Engineer: The target is a SPOUT methyltransferase from Peptostreptococcaceae: MNITIYQKRINNELFKPLKTEYINRIKKYCNINIQNEIFSIQNKQYFIRISKKANTISSTDFADKISSILTSGYSNIVFLTGDIISSHDDFEISVTKLKTSYEMEIIMLLEQIYRAFKINNNEVYHK

The starting nanobody, numbered sequentially like the target, is: QVQLVESGGGSVQAGGSLRLSCAASGRTDSIYFTAWFRQAPGKERENVAVINSSGSSTYYAESVKGRFTISRDNAKNTVYLQMNSLKPEDTAVYYCAAAISRVIIINEPKEFDYWGQGTQVTVSS

Predicted complex (target, then binder):
């Protein structure tokens, strides 16, 4: 299973170690990468747009959403952030209602992805 | 290939309106996005508005929100830019551009595969 985050280019070095830390945590559960260049998109990709204008959801609802996408036969989840858009979004969310820097929004998205895997794995182990 | 031809440019006084047209021909079924860019003298080309192939999604630069409307007529393979409440700072060459990628970065000209020749818009005070 693959997660791709499309982000615009960031030149702020202060956020790089933190992004690397969360990527390392998440890669224990899935393949994850962050890109600022667009490549051809194959079928079976689920597009989630991150925007400040969309509704927020709880961490448990986000974990449930990721699980439902995977059980629906998608092998790729693509998060679109900033000024990166798709011709058709499958879902749209806001990470927070609060105004934040773009760099912080990416970190918050990464944390929520990591938390979603932790939540979903705990539910699997409690059966 | 895809060809794009702009029309509707011209001169107008501040507060006036113009409608630009972008007619597409060739393999137009491969287009996922059509956009208007503009370039004022001495400035970089900038995105003005974007529309997807179905017309269901549109995006606007902050400087034109509420004044400009992008729309399309798929029967004519034509995309329009209605420009209202024009200001002298809207003076530029306006370019139509098309992208064949399903995912783009809005304000990156490199994301757009085909370009028109441009049409001049001049807004006098």

Analyst: All structures and binding changes here are computed, not measured.

Engineer: Should R102->N, in the binder's CDR3, weaken binding?

Analyst: Yes, predicted binding is worse, so the start remains the parent sequence. Either residue makes a backbone hydrogen bond with target S87, and binder K65 moves away from the like charge of target K53. Neither explains the loss.

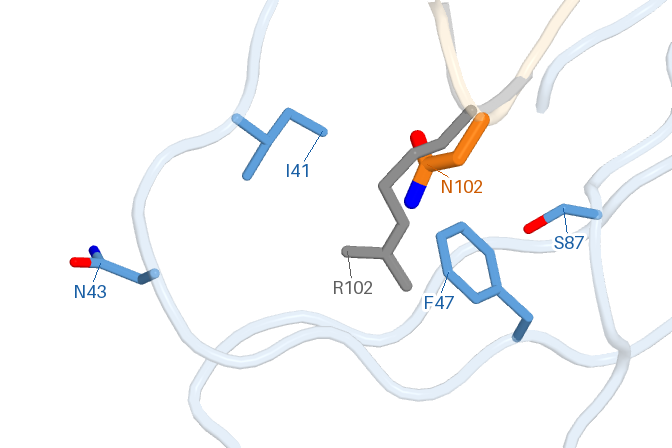
R102->N near target F47 and S87, with the old side chain gray, the new one orange and target residues blue. These views use one predicted model apiece and draw its polar contacts as dashes; the discussion ignores those that don't recur across predictions.

Engineer: Do F33->I in CDR1 and I105->L in CDR3 leave binding unchanged?

Analyst: No, predicted binding falls sharply. Position 33 keeps target I85 and S86 but loses S87, while 105 keeps target I84 but loses I38. The pose shifts, and binder Y59 leaves target I85. Packing seems to suffer despite both replacements being hydrophobic, though neither can be blamed individually.

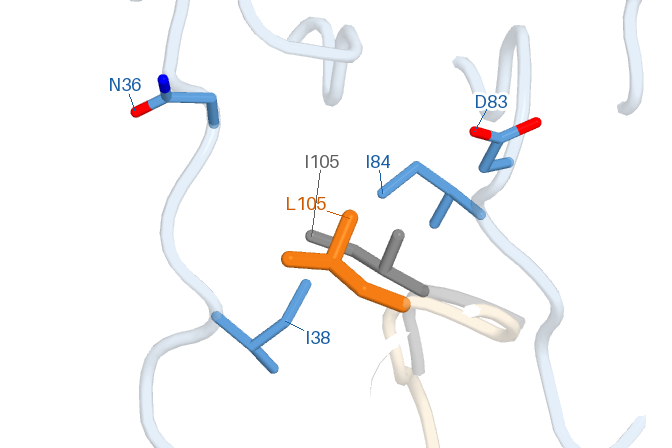
I105->L near target I38 and I84.

Engineer: Does F33->L alone make a better or worse binder?

Analyst: A much worse one in the prediction, with no reliable placement on the target. F33 covers target I85, S86 and S87, and a smaller, branched side chain probably cannot replace its broad ring.

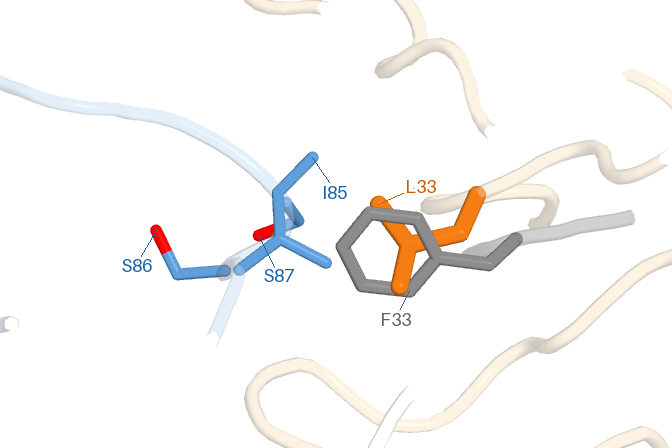
F33->L beside target I85, S86 and S87.

Engineer: Should the candidate with V103->I and I106->N, both in CDR3, bind worse?

Analyst: No, it is predicted to bind better and becomes the parent sequence. The longer I103 keeps target Y6, I38 and F47 and trades S86 for hydrophobic L80. Position 106 gives up target D83 and I85, and its new amide hydrogen-bonds to the backbone of target R9 and N36.

As the pose shifts, binder I105 gains target Y6 and a hydrogen bond to K8, while binder V50 gains contact with target I85 and binder I104 stops packing there. Fuller packing and new polar anchoring may both help, but their contributions cannot be separated.

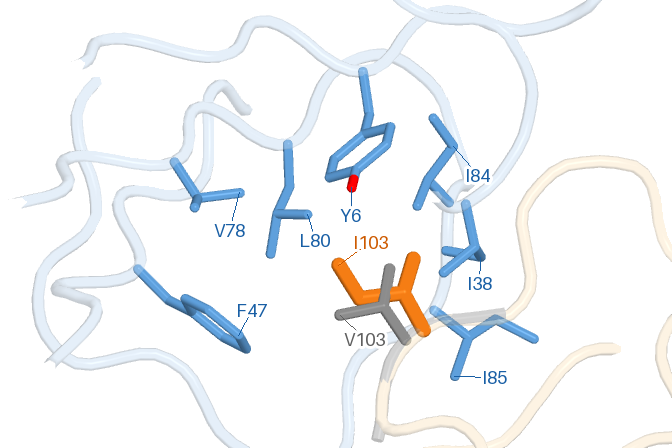
V103->I among target Y6, I38, F47 and L80.

Engineer: Does I105->S leave binding unchanged?

Analyst: No, predicted binding drops steeply, and no convincing complex emerges. I105 nestles against target Y6, N36, E37, I38 and I84. Small, polar serine presumably leaves that space unfilled.

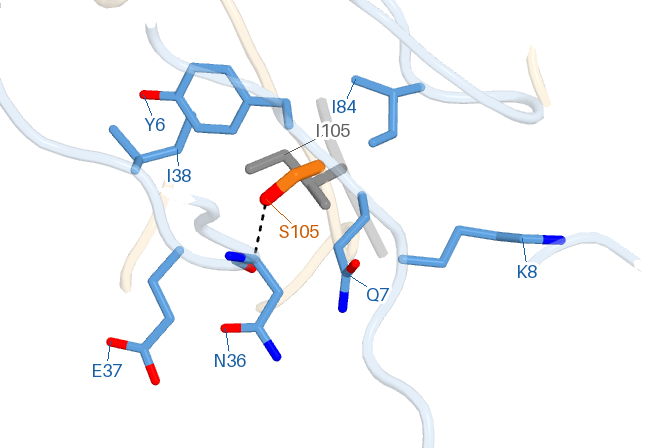
I105->S among target Y6, N36, E37, I38 and I84.

Engineer: Is I104->L, also in CDR3, better or worse?

Analyst: Worse, as modelled. The backbone bond with target I85 survives, but binder I103 loses target I38, which binder E111 now touches, and binder N107 loses its hydrogen bond to target K8. Isoleucine's branching near the backbone may help hold the loop in shape.

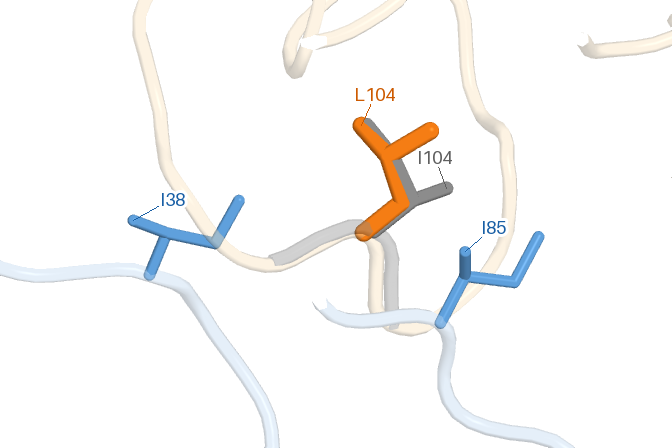
I104->L near target I38 and I85.

Engineer: Should R102->Y bind worse than the parent sequence?

Analyst: No, it should bind about equally, so R102 stays. Tyrosine keeps the backbone bond with target S87, hydrogen-bonds to Q45 and rests against F47. However, binder I103 loses F47, which may cancel the gain.

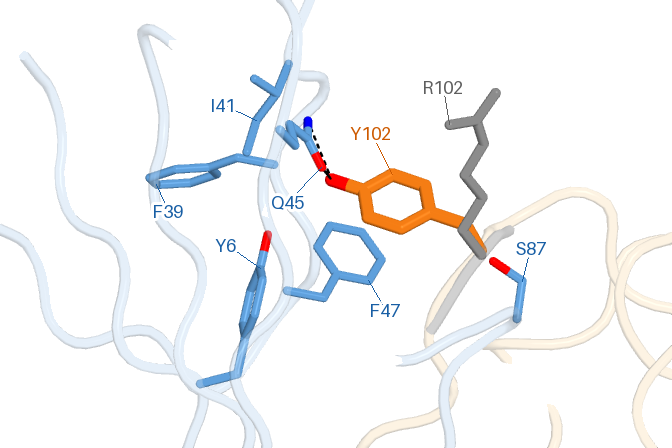
R102->Y near target Q45, F47 and S87.

Engineer: Does S101->G in CDR3 leave binding unchanged?

Analyst: Yes, essentially unchanged in the prediction, and the parent sequence stands. Serine only grazes target I38 and glycine only grazes I41, suggesting this side chain contributes little.

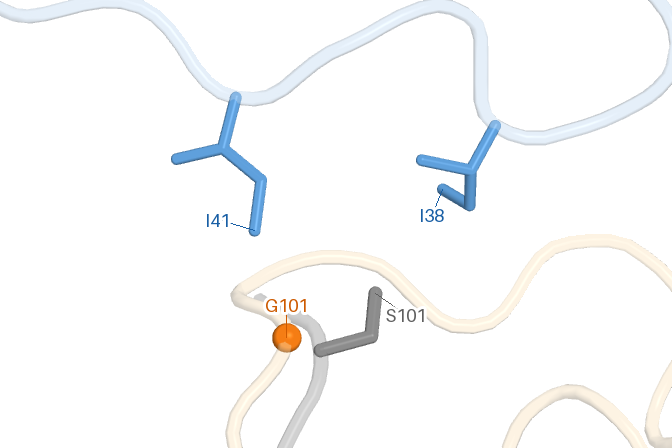
S101->G near target I38 and I41.

Engineer: Does V50->R in CDR2 help or hurt?

Analyst: It hurts predicted binding badly, leaving no dependable pose. V50 sits against target I85, a nonpolar contact that probably cannot accommodate a long, charged side chain.

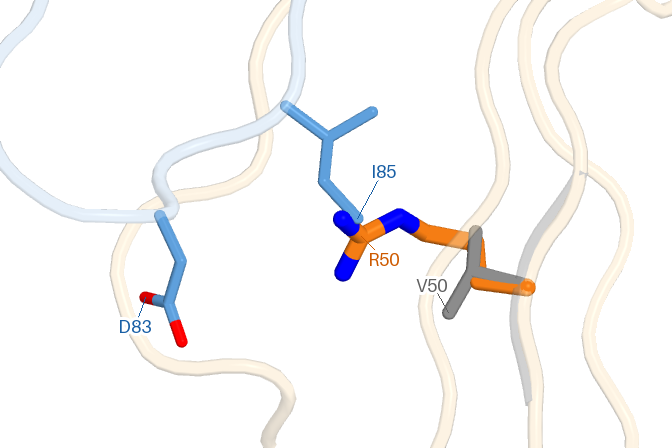
V50->R near target D83 and I85, with the candidate laid onto the parent sequence's pose.

Engineer: Should N52->H in CDR2, together with N106->D, weaken binding?

Analyst: Yes, the modelled loss is large. H52 presses against target S87, which asparagine only brushed. D106 forms a salt bridge with target K8 and keeps a bond to R9's backbone, but loses the one to N36. Binder N107 also loses its bond to target K8, although binder S101 and I104 gain packing.

Aspartate lacks asparagine's side-chain hydrogen-bond donor, which could matter here, but either change might be responsible.

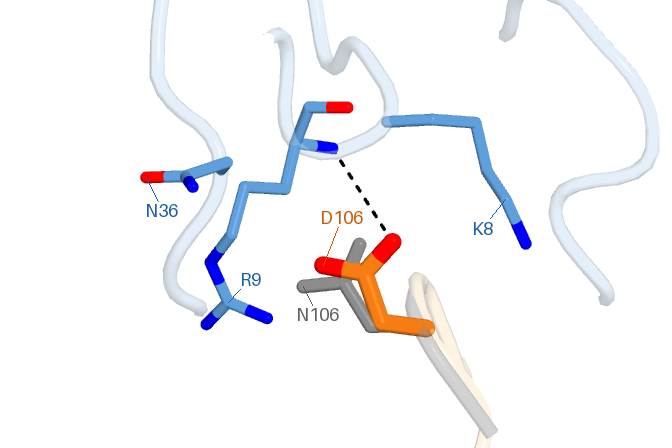
N106->D beside target K8, R9 and N36.

Engineer: Does I103->T leave binding unchanged?

Analyst: No, computed binding falls a long way. Isoleucine fits against target Y6, I38, F47 and L80, whereas threonine only skims F47, L80 and I84 through S86. Binder N107 again loses target K8. Threonine is probably too small and polar for this hydrophobic pocket.

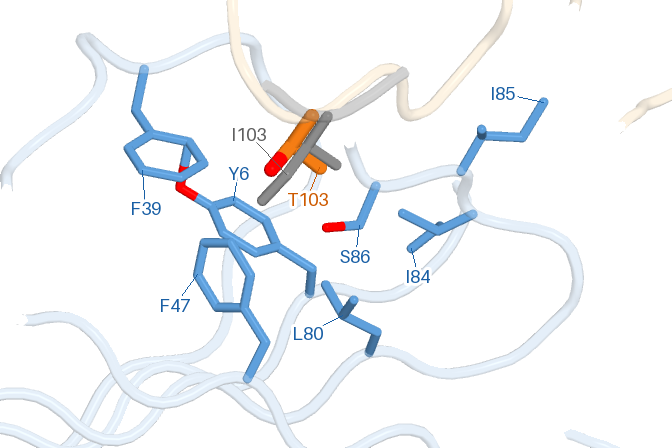
I103->T among target Y6, F47, L80 and I84.

Engineer: Is R102->H better or worse?

Analyst: Neither; predicted binding stays comparable, so the change is not kept. Histidine retains the backbone bond with target S87, adds another hydrogen bond to it and touches F47. Extra contacts evidently need not bring a gain.

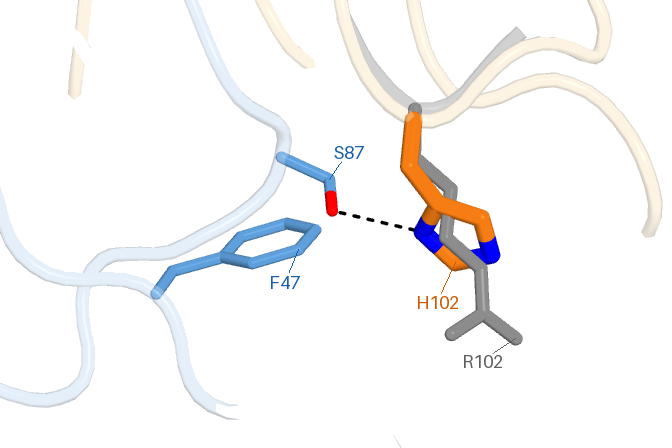
R102->H beside target F47 and S87.

Engineer: Should Y59->H in CDR2, paired with I103->G, bind worse?

Analyst: Yes, far worse by prediction. H59 keeps tyrosine's contacts with target D83 and I85, but glycine has no side chain for the pocket. The pose shifts: G103 bonds to target S87, while binder R102 and I104 lose their backbone bonds with target S87 and I85. Given the threonine result, the emptied pocket is the likelier cause, though Y59->H may contribute.

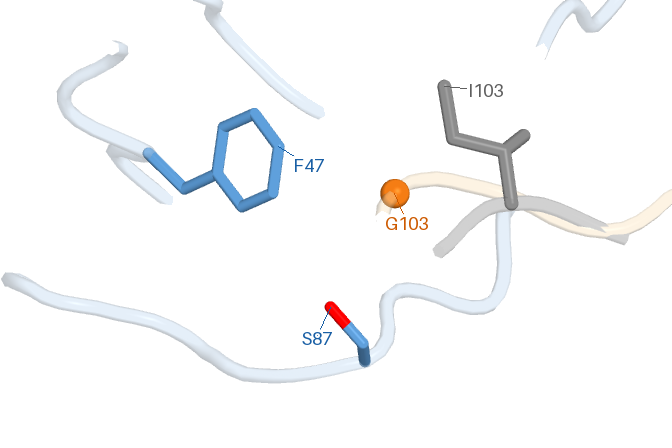
I103->G near target F47 and S87, with the parent sequence laid onto the new pose.

Engineer: Does R102->N leave binding unchanged on the current parent sequence?

Analyst: No, predicted binding goes up, and this becomes the parent sequence. N102 keeps the backbone bond with target S87 and adds contact with F47, while binder I104 packs against target I85 again.

Tyrosine and histidine also reached F47 without benefit, so that contact alone is no explanation. The same change hurt before I103 and N106 arrived, suggesting that its value depends on how the loop sits.

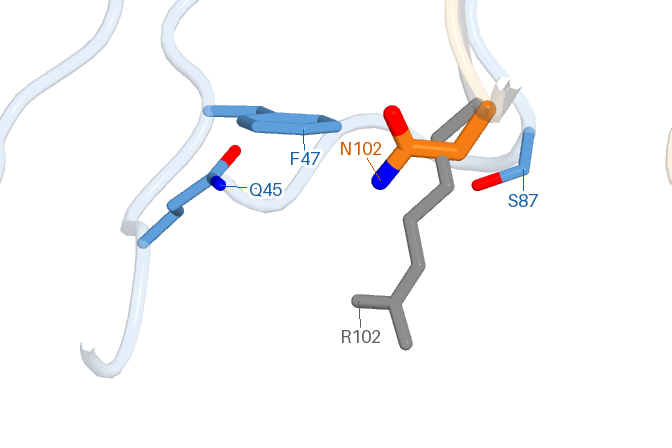
R102->N near target Q45, F47 and S87.

Engineer: Does N52->L make a better or worse binder?

Analyst: A better one, as computed, and it is carried forward. Leucine settles against target S87, where asparagine made only glancing contact. A snugger nonpolar fit may explain it. Histidine reached S87 too, but its pairing with N106->D prevents a fair comparison.

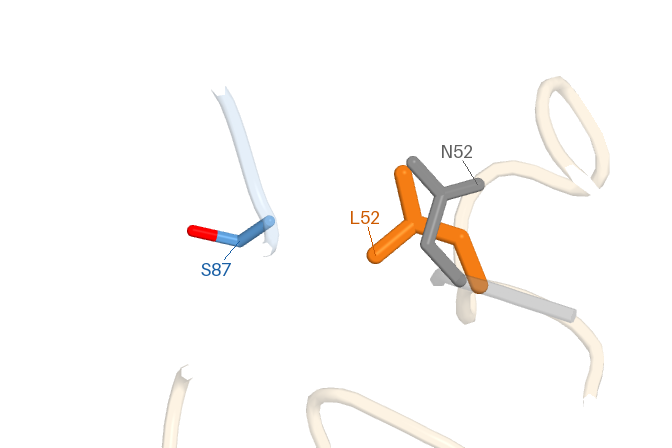
N52->L beside target S87.

Engineer: Should N102->A with I103->Y weaken binding?

Analyst: Yes, greatly in the prediction, and the binder finds no credible pose. Alanine removes the amide that lay against target F47, and tyrosine may overfill the pocket of target Y6, I38, F47 and L80. Their effects cannot be separated.

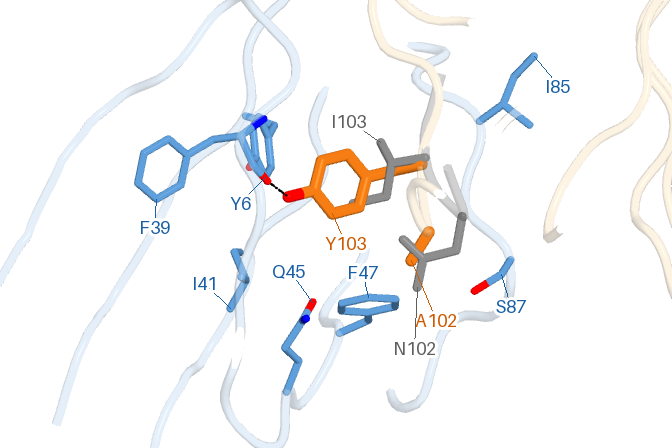
N102->A and I103->Y near target Y6, F47, I85 and S87.

Engineer: Which design comes out best?

Analyst: The one carrying N52->L, R102->N, V103->I and I106->N. It has a confidently modelled interface and is predicted to bind far better than the start: QVQLVESGGGSVQAGGSLRLSCAASGRTDSIYFTAWFRQAPGKERENVAVILSSGSSTYYAESVKGRFTISRDNAKNTVYLQMNSLKPEDTAVYYCAAAISNIIINNEPKEFDYWGQGTQVTVSS

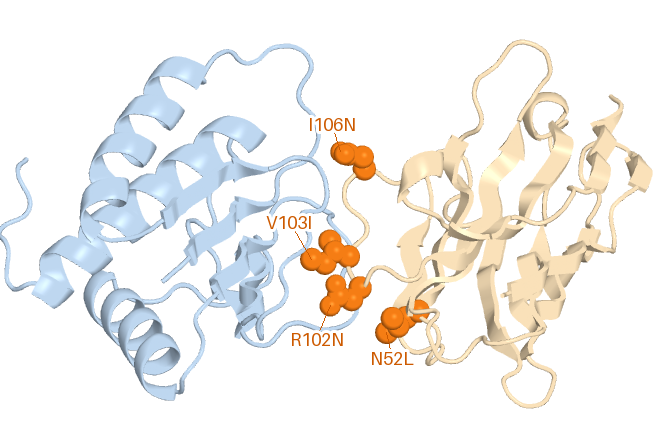
The final complex, with the target pale blue, the binder pale orange and side chains that differ from the start as orange spheres.

Engineer: What does this target want from a binder?

Analyst: The predictions favor a CDR3 whose positions 102 and 104 pair backbones with target S87 and I85. They favor isoleucine at 103 for the pocket of target Y6, I38, F47 and L80, at 104 beside target I85, and at 105 against target Y6, I38 and I84. Asparagine at 106 bonds to the backbone of target R9 and N36, and asparagine at 102 helps with I103 and N106 in place. Around target I85 through S87, they favor aromatic F33 and nonpolar V50 and L52 on the binder.

They disfavor small or polar residues at binder 103 and 105, arginine at 50, and leucine at 33 or 104. Tyrosine at 103 and aspartate at 106 are suspect, though each appears only alongside another change.